# Side-chain variants of a minibinder against a HicA family toxin

A lone methionine lay on a strand of the site studied here, among histidine-bearing loops and a helix of mixed hydrophobic and polar character. The target was a type II toxin-antitoxin system HicA family toxin from Pseudomonadota, and the binder was an 86-residue minibinder.

Target sequence: MYNIQKKRKGKQKCLPYGYNTWQGGAVKQSEFRRWLESQGVDVTNGTNHLKLRYHDKRSVMPRHPGDEIKDTLRKAILKQLGLN

Starting binder: ENYEPLPVKGIDVRVDGDKVYIALVLAENGNIIAFSFNKGDDEAEVDSESVKIVSARVRVDGDIVTIWITQEDGTRYRVTFNAAND

All structures and outcomes described here came from prediction, not measurement. Each mutant was made from the best design so far, the incumbent, and compared with it. Mutated positions always belong to the binder.

## Threonine in place of Asn31

Modeling suggested that, with threonine in place of Asn31, the binder roughly retained its affinity. Neither the starting design nor this third-strand mutant could be placed reliably on the target, so there were no contacts to compare. The starting design remained the incumbent.

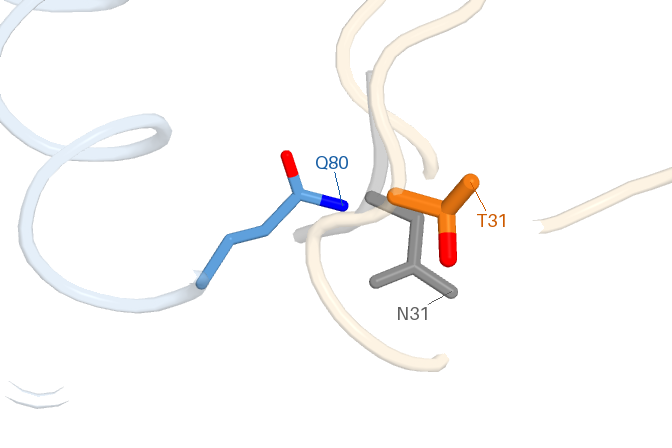
Threonine in place of Asn31 near target Gln80, with the old side chain gray, the new one orange and the target residue blue. Throughout, dashed lines are the polar contacts of just the one model drawn; the text counts only contacts that most of the models share.

## Arginine in place of Asp12

The mutant with arginine in place of Asp12 was expected to bind less tightly than the incumbent and was dropped. The mutation lengthened a first-strand side chain and reversed its charge, but with both poses uncertain, contacts could not explain the loss.

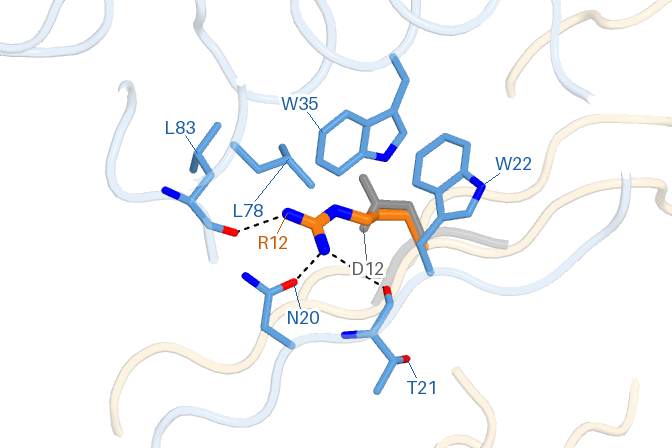
Arginine in place of Asp12, with the old binder laid onto the new pose, near target Trp22, Trp35 and Leu78.

## Aspartate in place of Gly30

With aspartate in place of Gly30, the predicted strength of binding grew. A credible pose now appeared, in which Asp30, on the third strand, formed a salt bridge with Lys79 of the target helix. Glycine has no side chain, and the added carboxylate plausibly helped to anchor the binder. This mutant became the incumbent.

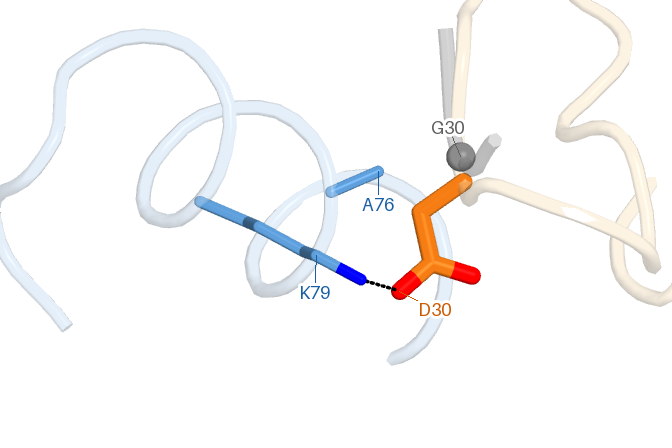
Aspartate in place of Gly30, beside target Ala76 and Lys79.

## Threonine in place of Ile32 and alanine in place of Asp86

Given threonine in place of Ile32 and alanine in place of Asp86, the binder was predicted to bind far worse. Ile32, on the third strand, had rested against target Val60, Leu73, Ala76, Ile77 and Gln80, whereas the terminal Asp86 had only grazed target Lys70. The mutant lacked a reliable pose. A smaller, polar side chain probably suited that largely hydrophobic patch poorly, although the mutations were not separated.

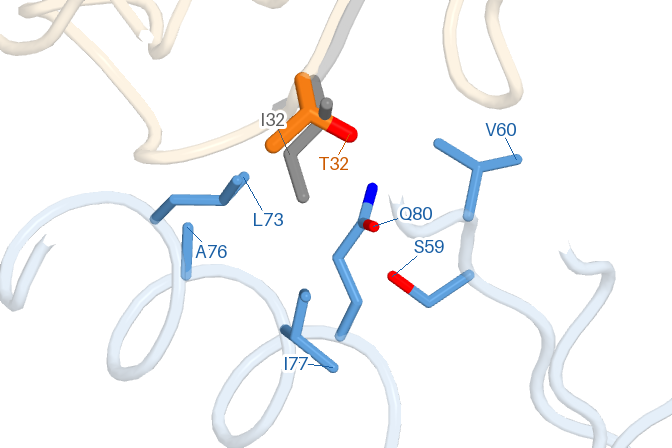
Threonine in place of Ile32, laid onto the earlier pose, near target Val60, Leu73, Ala76 and Ile77.

## Tyrosine in place of both Arg14 and Ile32

Modeling suggested that tyrosine in place of both Arg14 and Ile32 cost the binder affinity. Arg14, on the first strand, had touched target His64, formed a salt bridge with Asp67 and hydrogen-bonded to the Glu68 backbone. No dependable pose remained. The lost charge, crowding by a ring at position 32, or both may have been responsible.

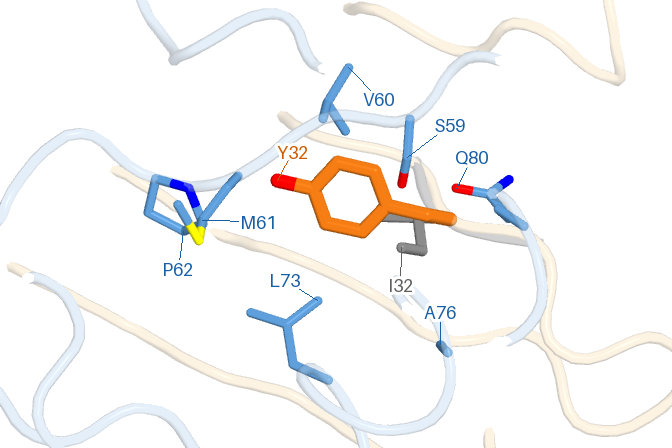
Tyrosine in place of Ile32, laid onto the earlier pose, near target Val60, Met61, Leu73 and Gln80.

## Glutamine in place of Val25

The mutant with glutamine in place of Val25 was expected to bind far less tightly than the incumbent. Val25, on the second strand, had lain against target Thr72, Leu73 and Ala76, and the mutant could not be positioned with confidence. A longer, polar side chain presumably fitted poorly against this face of the helix.

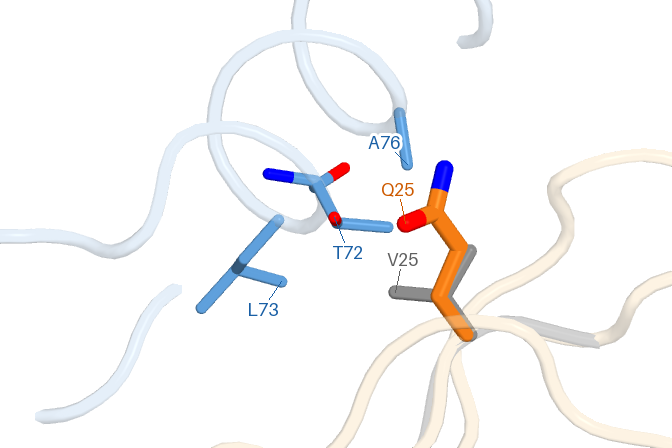
Glutamine in place of Val25, laid onto the earlier pose, near target Thr72, Leu73 and Ala76.

## Glutamine in place of Asp12

With glutamine in place of Asp12, the computed strength of binding grew greatly. Like aspartate, glutamine touched target Lys70 and Leu73, but it added hydrogen bonds to the backbone of target Glu68 and Lys70. Its neutral amide reaches farther and can donate hydrogen bonds, which probably explained the gain. Although binder Lys9 and Val25 lost their packing against target Thr72, this mutant became the incumbent.

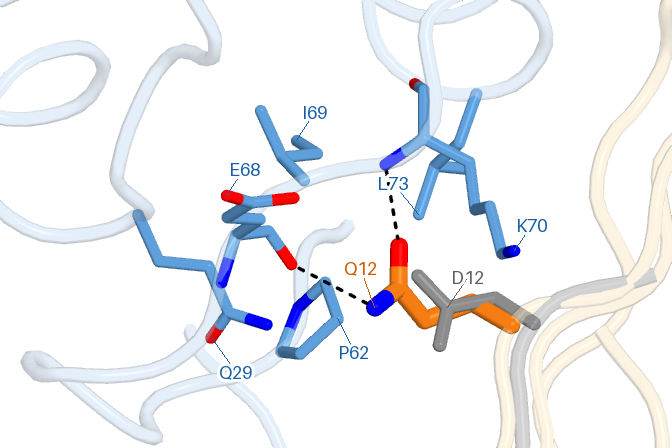
Glutamine in place of Asp12, beside target Glu68, Lys70 and Leu73.

## Valine in place of Gln12

Given valine in place of Gln12, the binder was predicted to bind far worse. Valine still touched target Lys70 and Leu73 but could not make the backbone hydrogen bonds, the likely cause of the decline. Elsewhere, binder Ala23 lost contact with target Leu73, and a new salt bridge from binder Glu49 to target Arg58 evidently did not compensate.

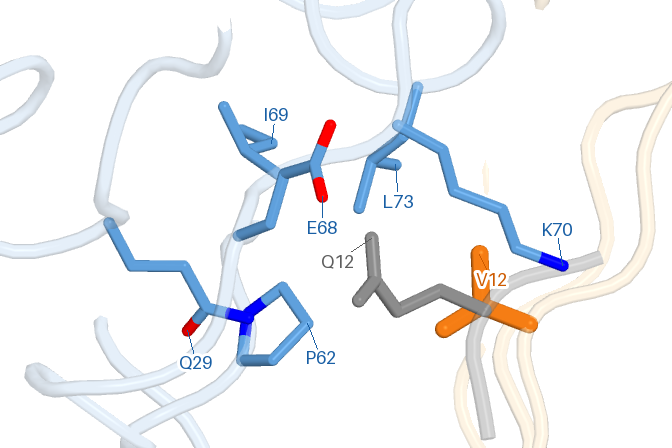
Valine in place of Gln12, beside target Glu68, Lys70 and Leu73.

## Methionine in place of Asp30

Modeling suggested that, with methionine in place of Asp30, the binder lost much affinity. Aspartate had touched target Ala76 and Lys79. Methionine kept those contacts and reached target Lys75, but gave up the salt bridge. Beside these lysines, negative charge appeared to matter more than additional packing.

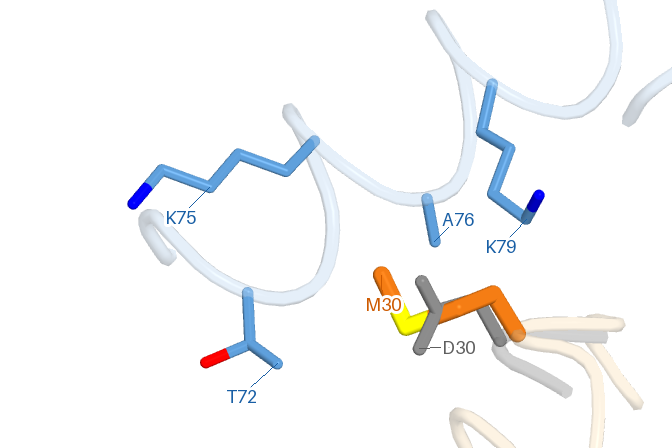
Methionine in place of Asp30, beside target Lys75, Ala76 and Lys79.

## Arginine in place of Lys9

The mutant with arginine in place of Lys9 was expected to bind about as well as the incumbent. On the first strand, either side chain merely brushed target Thr72, so this conservative exchange probably altered little. It was not retained.

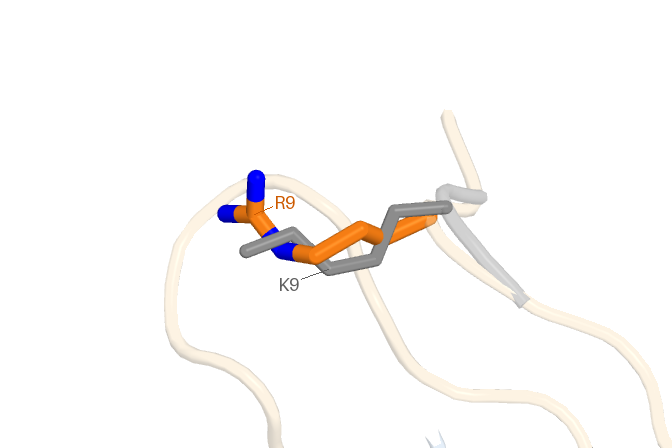
Arginine in place of Lys9, with no target residue close enough to be drawn.

## Tyrosine in place of Ala23

With tyrosine in place of Ala23, the predicted strength of binding grew. From the second strand, alanine had reached only target Leu73. Tyrosine also met target His49, Met61 and Pro62 and hydrogen-bonded to His49, apparently filling vacant space. Binder Gln12 gained contact with target Ile69 and binder Asp86 a backbone hydrogen bond to target Lys70, while binder Ile32 parted from target Val60. This mutant became the incumbent.

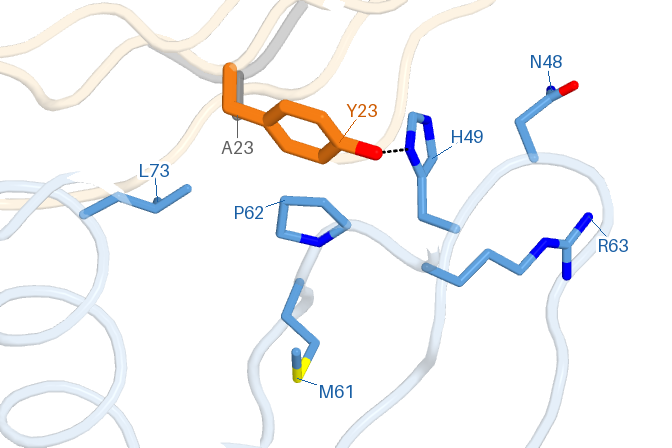
Tyrosine in place of Ala23, beside target His49, Met61, Pro62 and Leu73.

## Methionine in place of Gln12

Given methionine in place of Gln12, the binder was predicted to bind worse. Methionine preserved packing against target Ile69, Lys70 and Leu73 and added Pro62, but the backbone hydrogen bonds disappeared and the pose shifted. Similar length seemed insufficient without the amide.

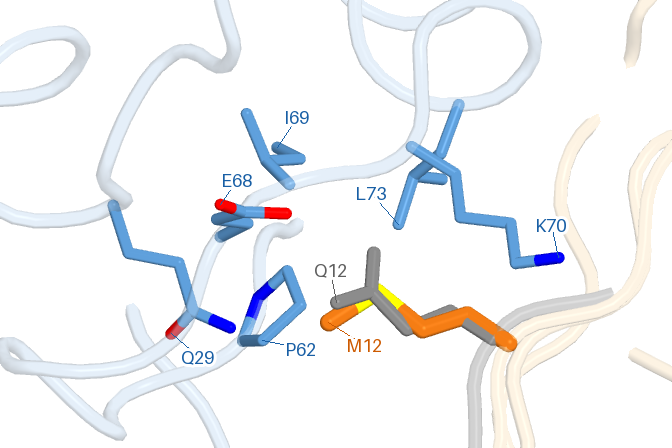
Methionine in place of Gln12, beside target Pro62, Ile69, Lys70 and Leu73.

## Asparagine in place of Gln12 and serine in place of Tyr23

Modeling suggested a large loss of affinity with asparagine in place of Gln12 and serine in place of Tyr23. No trustworthy pose emerged. The shorter amide may have failed to reach the target backbone, and serine lacked the ring that had met target His49, Met61 and Pro62, but their effects could not be distinguished.

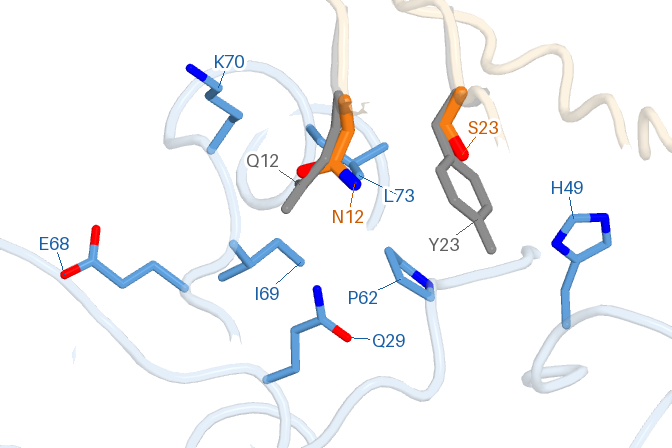
Asparagine in place of Gln12 and serine in place of Tyr23, laid onto the earlier pose, near target His49, Glu68 and Lys70.

## Glutamate in place of Asp47 and glutamine in place of Asp86

The mutant with glutamate in place of Asp47 and glutamine in place of Asp86 was expected to bind more tightly and became the incumbent. Position 47, on the fourth strand, still touched target His49 but lost its hydrogen bond there, while position 86 kept its backbone hydrogen bond to target Lys70. These contacts did not explain the gain, and neither mutation could be credited alone.

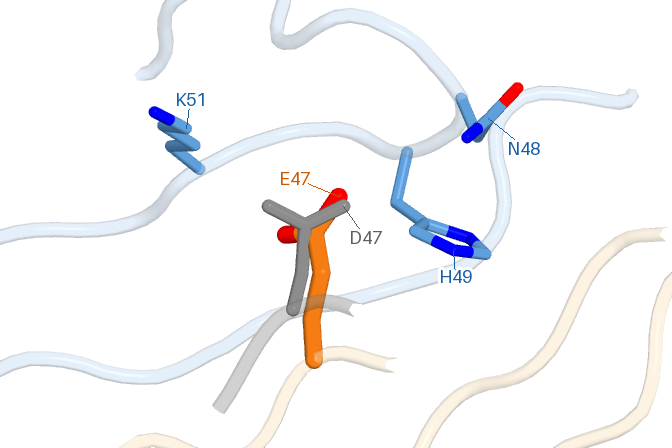
Glutamate in place of Asp47, beside target Asn48, His49 and Lys51.

## Isoleucine in place of Ala84

With isoleucine in place of Ala84, the computed strength of binding persisted largely unchanged. Neither residue made lasting contact with the target from this loop, so the extra bulk presumably went unused. The incumbent stood.

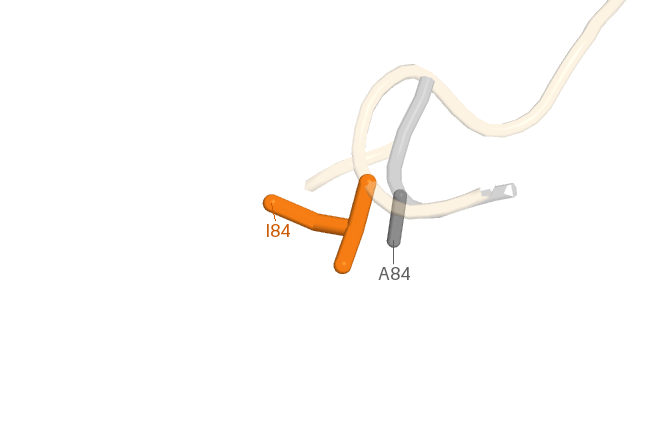
Isoleucine in place of Ala84, with no target residue close enough to be drawn.

## Asparagine in place of Arg14 and isoleucine in place of Asn85

Given asparagine in place of Arg14 and isoleucine in place of Asn85, the binder was predicted to bind worse. Asn14 still touched target Asp67 but lost the salt bridge to it and the contact with target His64. Loop position 85 had no stable target contact in either design, making the loss of arginine the likelier, though unproven, cause.

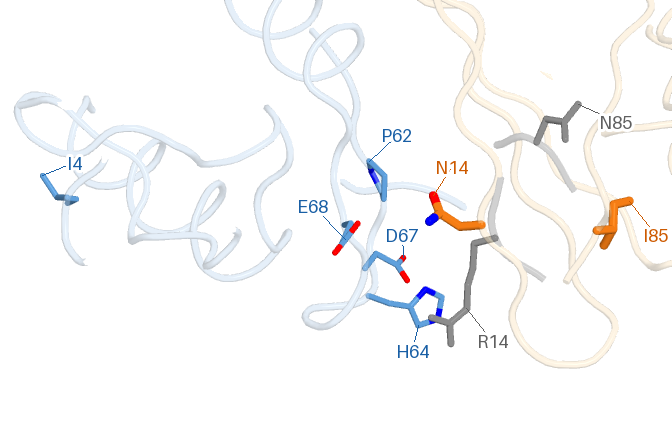
Asparagine in place of Arg14 and isoleucine in place of Asn85, with target His64, Asp67 and Glu68.

## Tyrosine in place of Val25 and lysine in place of Glu49

Modeling suggested that affinity fell sharply with tyrosine in place of Val25 and lysine in place of Glu49. Tyr25 added target Thr72 to valine's contacts with Leu73 and Ala76, and loop residue 49 stayed against target Arg58 and Ser59. Binder Ile32 regained target Val60, while binder Glu47 left target His49. Crowding at the helix or repulsion between the new lysine and target Arg58 could each have contributed.

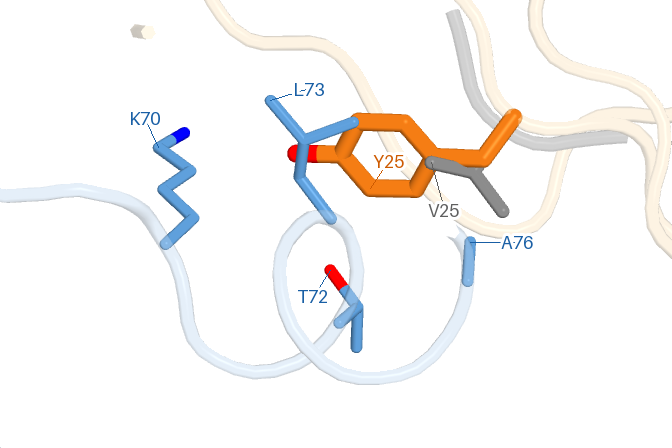
Tyrosine in place of Val25, beside target Thr72, Leu73 and Ala76.

## Valine in place of Ile11

The mutant with valine in place of Ile11 was expected to bind about as well as the incumbent and was not retained. On the first strand, isoleucine had skimmed target Lys70 and Thr72, and valine skimmed only Lys70. Such marginal contacts probably contributed little.

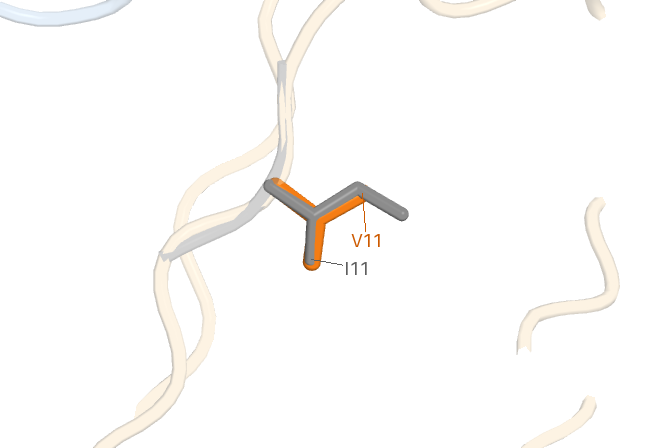
Valine in place of Ile11, with no target residue close enough to be drawn.

## The retained mutations and the preferences of the target

The best design overall carried Gln12, Tyr23, Asp30, Glu47 and Gln86. It was predicted to bind far better than the starting design, through a confidently modeled interface.

Final binder: ENYEPLPVKGIQVRVDGDKVYIYLVLAENDNIIAFSFNKGDDEAEVESESVKIVSARVRVDGDIVTIWITQEDGTRYRVTFNAANQ

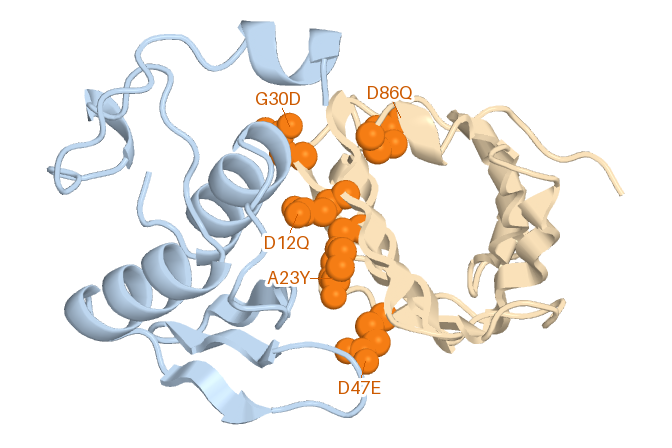
The whole final complex, with the target pale blue, the binder pale orange and the side chains that differ from the start shown as orange spheres.

The predictions favored a binder whose strands covered target Leu73 and its neighbors with nonpolar surface and made specific polar contacts around them. Binder position 12 did best with glutamine, whose amide reached the backbone of target Glu68 and Lys70. Position 23 benefited from a tyrosine extending to target His49, Met61 and Pro62. Aliphatic Val25 and Ile32 suited the target helix, while binder Asp30 and Arg14 complemented the charges of target Lys79 and Asp67, respectively. Glu47 and Gln86 were favored as a pair. Binder Lys19, Ser36 and Glu45 hydrogen-bonded to target Asn48 but were never varied, and the mutations tried at positions 9, 11, 31 and 84 made little difference.

The predictions argued against charged or purely hydrophobic residues at position 12, glutamine at 25 and loss of the negative charge at 30. Less certainly, because the evidence came from double mutants, they also argued against shortening residues 12 and 23, removing Arg14, and placing tyrosine at 25, threonine or tyrosine at 32, or lysine at 49.